Engineer: The target is a surface antigen domain-containing protein from Tianweitania.

Target sequence: MSKADDVSVTTASIAGGQPADTQMISDQSTIRNAVSQADLSTLDQTGMAWTNDETGSRGAISSISEYADSGATCRKFVVSRESYNGVSLYDGDACLVNGRDWKMRAFKSM

Starting minibinder: QQERENERREEYEKIAQKMILEYIREMREVKKRGGNGKKEIKKLRKAYIEAMLELSKEMKKQQ

Co-folded model of the target and the binder:
């Protein structure tokens, strides 16, 4: 059962534009899900790897710490992202919304 | 065949995890010293980015 969703990547001639944003959005969702599922009672020593088979991107997440901001639970972290453009490091921040949904609030290249 | 792919993915993940943890540890030490650490932080980041690129180059030889 194969879907006809061969992602014909328009070679990202516009970094930070719309086609590259599709890969970044997908990678950010992957990273956010990994951060949200992290068990902080055991995480401090292990870090986490992440991979996104849709984009071919991968990397590692570290330094996840949880804090409260105006009543919302948030997690800040450091993540590396290897994509077709190379490797970059980011400071990330994701907050719990509606008691169960995590939203990426910040994702800044370092 | 599939097992070999899984083993290479696991090796990458293990090395990448160690590298980012080491990067974070060194960044923390620079910040703890309280001096003018902006240049050192930049050098550490660049060194880890370059090391990750080398890791990716080595792993691609195994595709």
């Amino acid at each position: 059962m194969s879907k006809a969703d061969d992602v014909s990547v328009t070679t990202a001639s516009i970094a930070g534009g719309q086609p590259a944003d599709t890969q970044m959005i997908s990678d950010q969702s992957t990273i956010r899900n990994a951060v949200s599922q992290a068990d902080l009672s055991t995480l401090d020593q292990t870090g986490m790897a992440w991979t996104n088979d849709e984009t071919g991107s991968r990397g590692a997440i570290s330094s996840i710490s949880e804090y409260a901001d105006s009543g919302a639970t948030c997690r800040k972290f450091v993540v590396s992202r290897e994509s077709y453009n190379g490797v970059s490091l980011y400071d990330g921040d994701a907050c719990l919304v509606n008691g169960r949904d995590w939203k990426m609030r910040a994702f800044k290249s370092m | 065949q599939q097992e070999r792919e899984n083993e290479r993915r696991e090796e990458y993940e293990k090395i990448a995890q160690k590298m980012i943890l080491e990067y974070i540890r060194e960044m923390r030490e620079v910040k703890k010293r309280g001096g003018n650490g902006k240049k050192e932080i930049k050098k550490l980041r660049k060194a880890y980015i370059e090391a990750m690129l080398e890791l990716s180059k080595e792993m691609k030889k195994q595709q």

Analyst: All structures and binding changes here come from computational prediction, with no laboratory measurement.

Engineer: The first candidate is I24→M, in the binder's first helix. What happens to a residue that rests on target S63 and V78?

Analyst: The edit is predicted to destabilize the complex greatly, and no reliable pose emerges. A longer, more flexible chain may fit here less well than compact isoleucine.

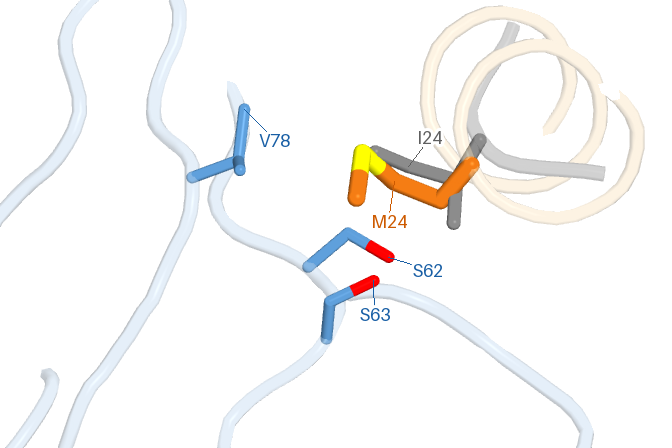
I24→M near target S62, S63 and V78, with the old side chain gray, the new one orange and target residues blue. These views use one predicted model apiece and draw its polar contacts as dashes; only those that persist from model to model count as bonds in the text.

Engineer: What about K60→Y, in the second helix, where the lysine has no steady target contact?

Analyst: It is disfavored by the calculation, with an uncertain placement. The contacts don't explain why.

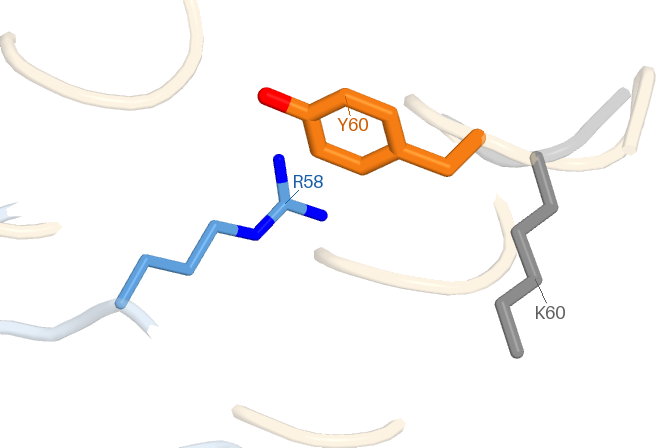
K60→Y laid onto the earlier pose, near target R58.

Engineer: Binder Q17 lies against target M48 and A49. How does Q17→V fare?

Analyst: Predicted binding is improved, making this the best design so far. Valine keeps both contacts and adds target G47. A small nonpolar group probably suits this patch better than a polar amide.

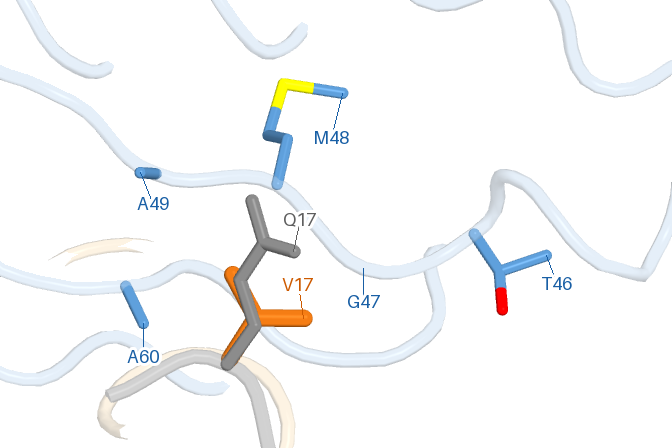
Q17→V beside target G47, M48 and A49.

Engineer: On that background comes I20→F. The isoleucine touches target A60, I61, S62, V78 and V79.

Analyst: This is predicted to stabilize the complex, so F20 joins V17 in the best design so far. The ring also reaches target S80 and L89, probably covering the strands more fully. Hydrogen bonds appear from binder E13 to target T51 and from binder R28 to target S63.

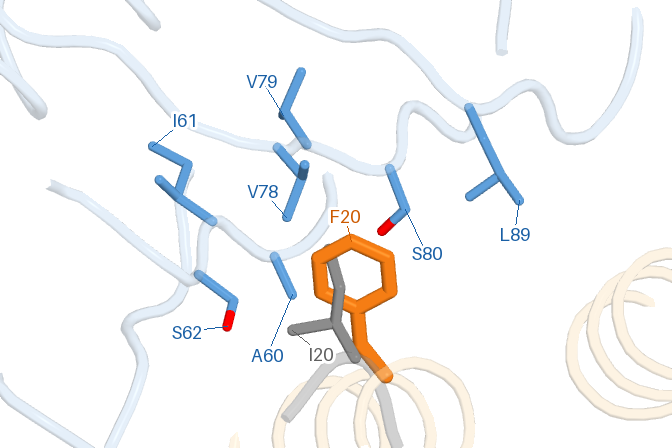
I20→F among target A60, S62, V78, S80 and L89.

Engineer: What of Y48→L with L53→S? Binder Y48 hydrogen-bonds to target S80 and packs against it and L89, while binder L53 meets target V87.

Analyst: The pair is computed to be highly unfavorable. Leucine retains only L89, and serine merely grazes V87. Losing either the hydrogen bond or the nonpolar cover could be responsible.

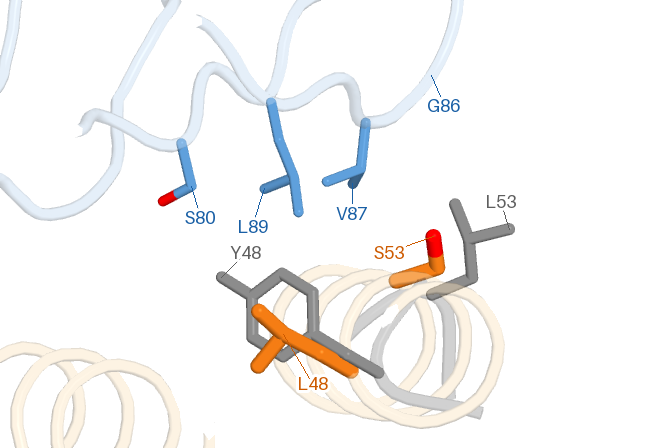
Y48→L and L53→S near target S80, V87 and L89.

Engineer: Next is F20→Y with L21→H. The ring spans the target's strands, and the leucine touches target T46 and G47.

Analyst: Predicted binding is sharply reduced, with no dependable pose. Both edits add polarity at packing positions, but this candidate can't separate their effects.

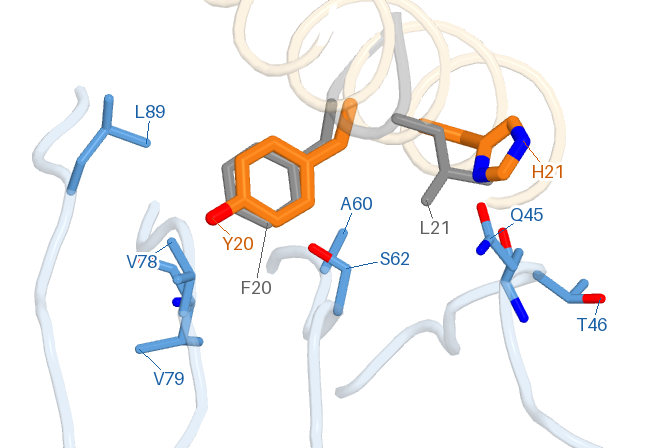
F20→Y and L21→H near target T46, A60, V78 and L89.

Engineer: And F20→M, at that same broad contact?

Analyst: The calculation disfavors it. Methionine misses target I61 and S62, and the hydrogen bonds to target T51 and S63 disappear. A flexible chain seems a poorer cover than the flat ring.

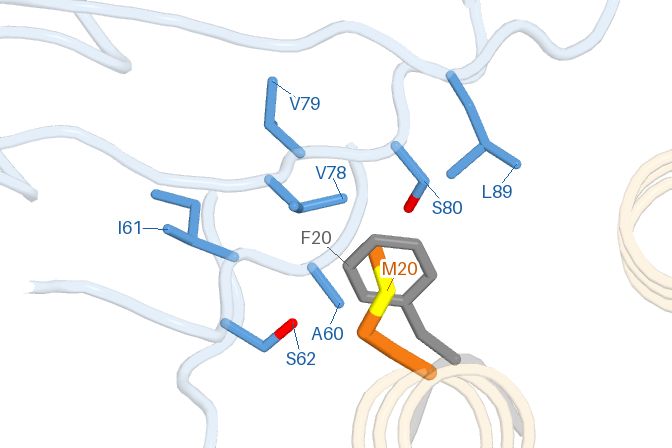
F20→M among target I61, S62, V78 and L89.

Engineer: This candidate combines I24→K and Y48→R. Binder I24 now touches just target V78, and the tyrosine meets target S80 and L89.

Analyst: Together they are predicted to destabilize the complex severely, leaving its arrangement in doubt. Burying charge against nonpolar residues is a plausible cost at either site.

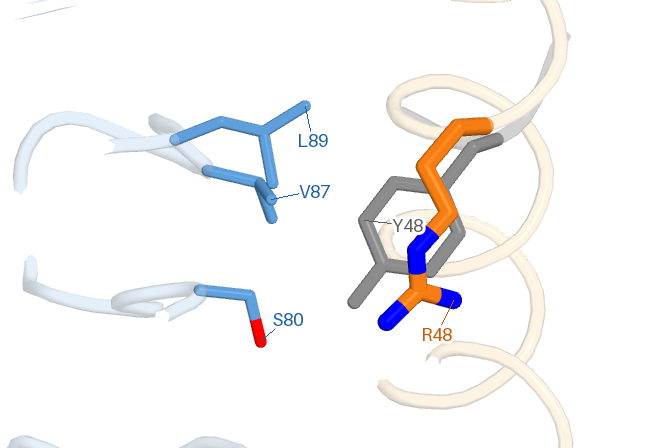
Y48→R laid onto the earlier pose, near target S80, V87 and L89.

Engineer: Binder Y12 leans on target R58 and hydrogen-bonds to target E82. What does Y12→S do?

Analyst: Predicted binding is reduced. Serine hydrogen-bonds to R58 but loses the packing and the link to E82, and the bond to target T51 goes too. A hydroxyl apparently can't substitute without the ring's reach.

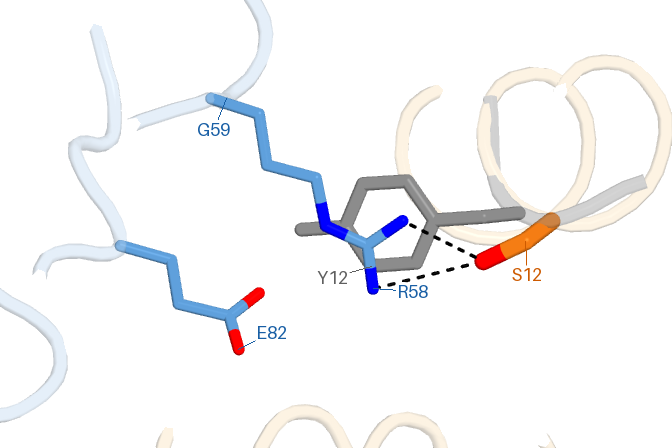
Y12→S near target R58 and E82.

Engineer: Then take Y12→L with L21→A, changing the residues against target R58 and E82, and against T46 and G47.

Analyst: That is computed to be unfavorable. L12 finds no steady partner, and A21 only brushes target Q45, T46 and S62. Binder R45 and Y48 also lose target L89, suggesting a shift that either edit could cause.

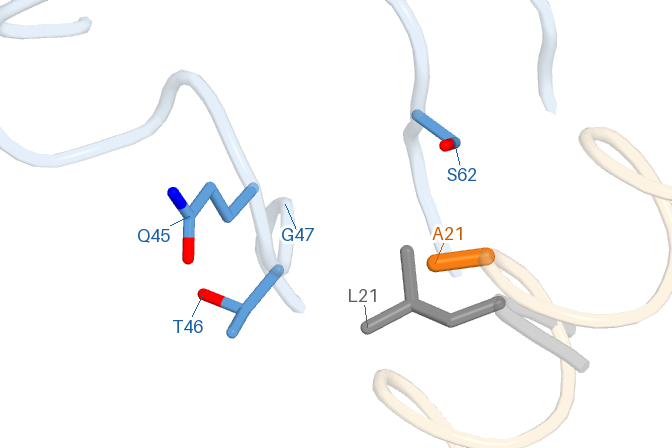
L21→A near target Q45, T46, G47 and S62.

Engineer: How about E13→R? The glutamate touches target A49 and hydrogen-bonds to T51.

Analyst: It is strongly disfavored by the calculation. Arginine keeps both interactions, so the contacts offer no explanation. The reversed charge may matter.

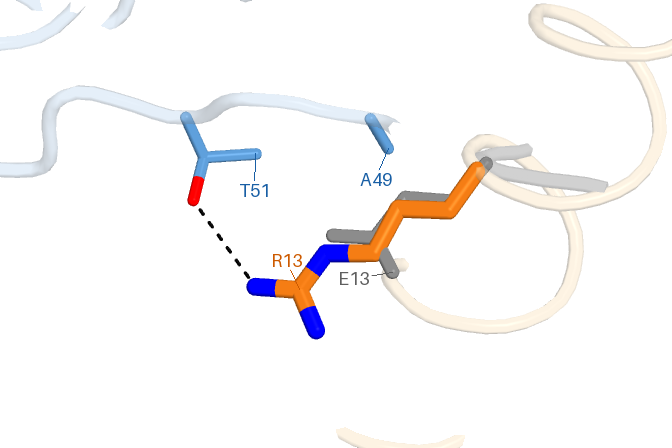
E13→R beside target A49 and T51.

Engineer: Consider Y12→G with A16→V. The tyrosine engages target R58 and E82, while the alanine just skims target A60.

Analyst: The predicted complex is destabilized. V16 packs against target G59, but G12 has no lasting contact. Losing the tyrosine may outweigh that gain, and glycine can loosen a helix, though neither edit is isolated.

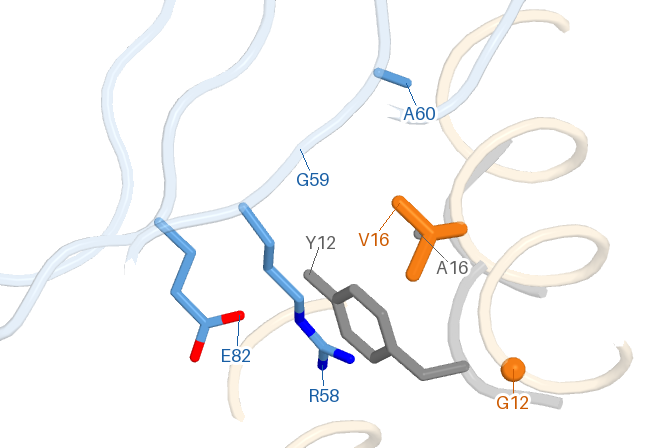
A16→V and Y12→G near target R58, G59, A60 and E82.

Engineer: What about F20→L with M27→I? Unlike the ring on the strands, binder M27 has no regular target partner.

Analyst: Predicted binding falls. Leucine gives up target V79, S80 and L89, the bond to target S63 is lost, and I27 makes no steady contact either. The smaller footprint is a likely cause, though I27 may contribute.

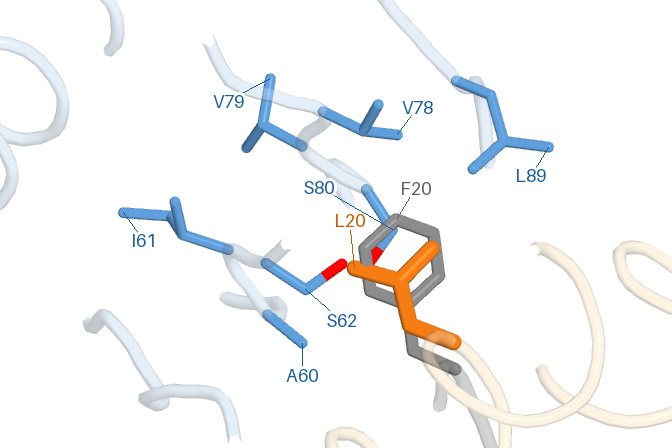
F20→L among target A60, V78, V79, S80 and L89.

Engineer: Now Y12→I with I24→W, replacing the partners of target R58 and E82, and of V78.

Analyst: This candidate is computed to be very unfavorable. Tryptophan reaches target V78, L89 and M110, but I12 loses steady contact, and the bonds to target T51 and S63 vanish. The bulky ring may displace the helix, compounding the tyrosine's loss.

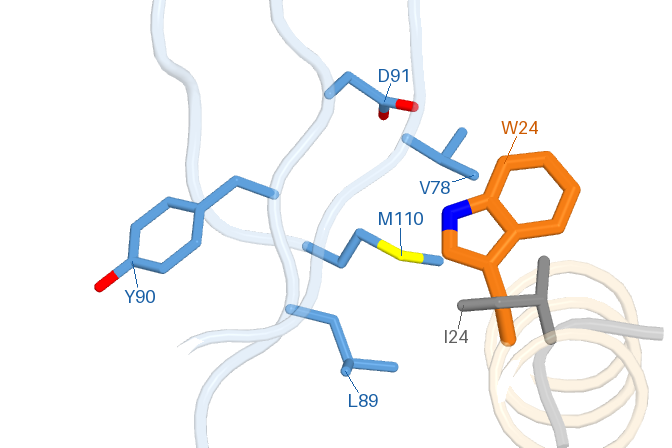
I24→W near target V78, L89 and M110, with the old binder laid onto the new pose.

Engineer: What does Y48→V do alone, given the tyrosine's contacts with target S80 and L89?

Analyst: Predicted binding drops steeply. Valine loses S80 and scarcely reaches L89, although binder I49 picks up that contact. Valine is probably too short, and it has no hydrogen-bonding group.

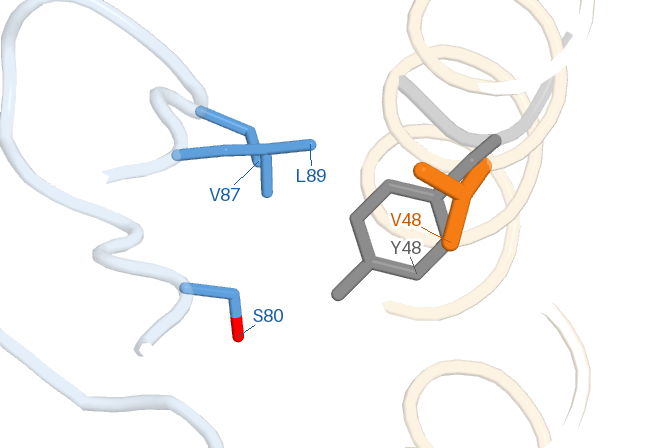
Y48→V near target S80, V87 and L89.

Engineer: Binder M52 sits against target V87. How does M52→W compare?

Analyst: The calculation disfavors it heavily. Tryptophan keeps V87, adds target R58, G59 and E82, and hydrogen-bonds to E82, yet binder F20 loses target L89. The extra bulk may disturb neighboring packing.

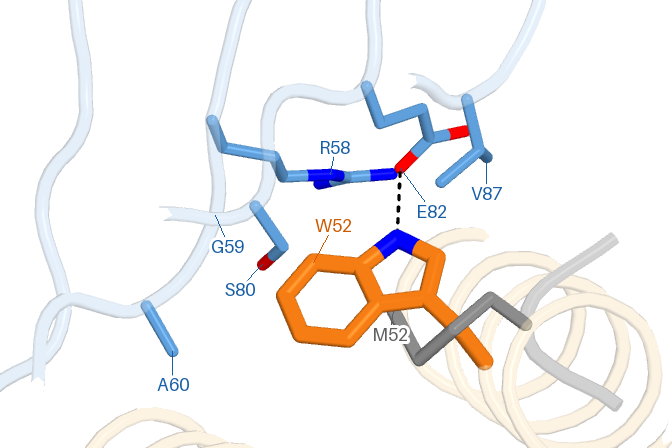
M52→W near target R58, G59, E82 and V87.

Engineer: And Y48→D, again opposite target S80 and L89?

Analyst: It is predicted to be strongly destabilizing, and no trustworthy pose results. A short, charged group probably can neither span the gap nor cover L89.

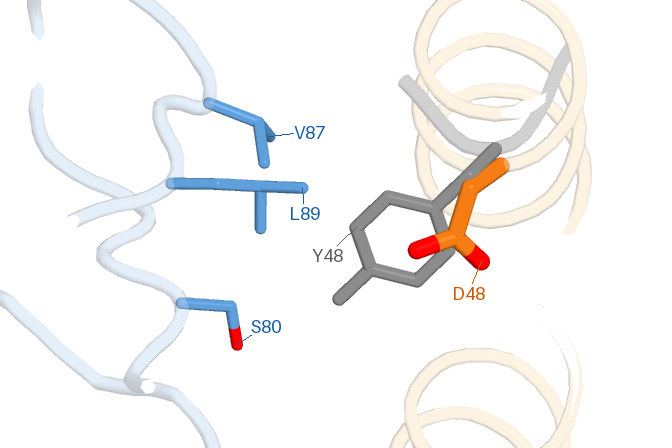
Y48→D near target S80, V87 and L89.

Engineer: What about F20→Y by itself, where the ring lies across target A60 to S62, V78 to S80, and L89?

Analyst: Predicted binding is greatly reduced, and the placement is uncertain. The added hydroxyl may be crowded or buried without a partner. This edit could account for the earlier result with L21→H, so the histidine's effect remains unknown.

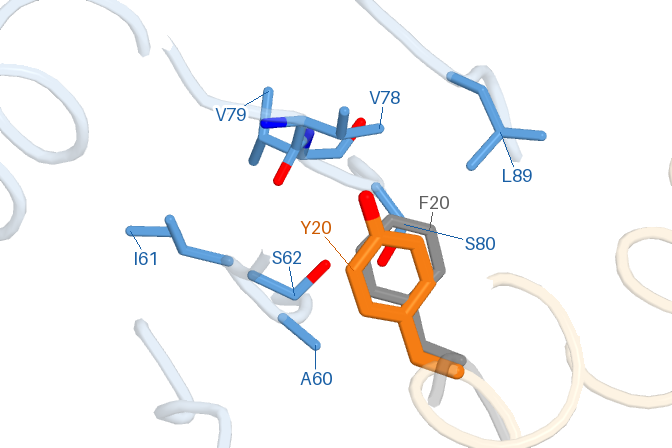
F20→Y among target A60, S62, V78 and L89.

Engineer: Next come K39→A and R45→K. Binder K39 has no steady contact, while binder R45 touches target L89 and hydrogen-bonds to the backbone of target M110.

Analyst: The pair is favored by the calculation and is carried forward. K45 preserves both interactions, and A39 has no steady contact. The contacts don't explain the gain, and neither edit can take sole credit.

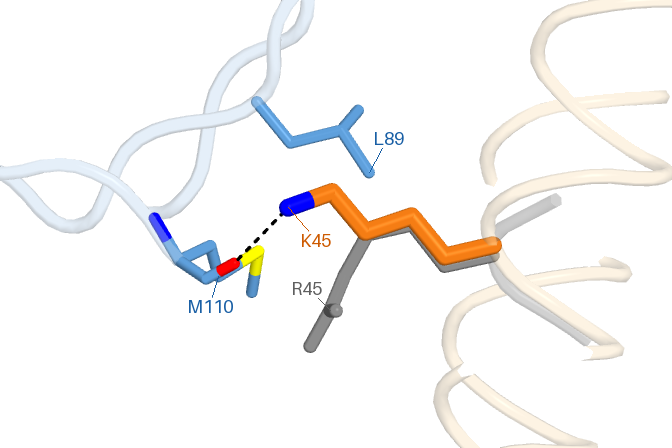
R45→K beside target L89 and M110.

Engineer: Which design is best overall?

Analyst: The one with Q17→V, I20→F, K39→A and R45→K. Its interface is confidently modelled, and predicted binding is far better than at the start.

Final sequence: QQERENERREEYEKIAVKMFLEYIREMREVKKRGGNGKAEIKKLKKAYIEAMLELSKEMKKQQ

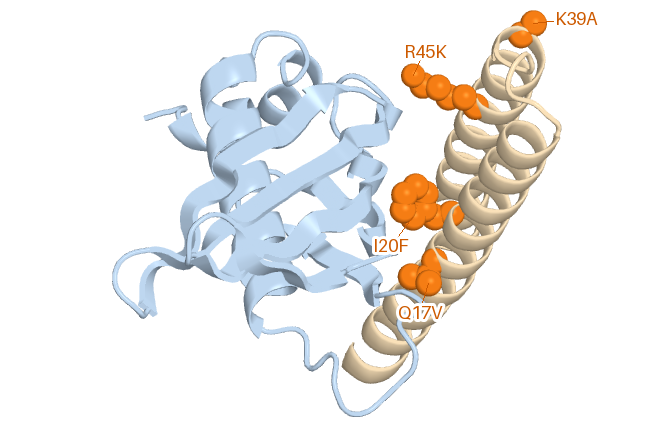
The final complex, with the target pale blue, the binder pale orange and the changed side chains as orange spheres.

Engineer: So what does this target want from a binder?

Analyst: The predictions favor close nonpolar packing across its strands, supported by hydrogen bonds. On the binder's first helix, that means phenylalanine at 20 over target A60 to S62, V78 to S80 and L89, a small nonpolar residue at 17, and compact isoleucine at 24. Tyrosine is preferred at binder positions 12 and 48, where it both packs and hydrogen-bonds, reaching target E82 and S80 respectively.

The favored design also covers target V87 with binder I49 and L53. Binder R28, K45 and S56 hydrogen-bond to target S63, the M110 backbone and E82, respectively.

The calculations argue against a hydroxyl or a smaller side chain at binder position 20, shortening either tyrosine, charge at 48, methionine at 24, arginine at 13, and tryptophan at 52, even though that ring touches more of the target.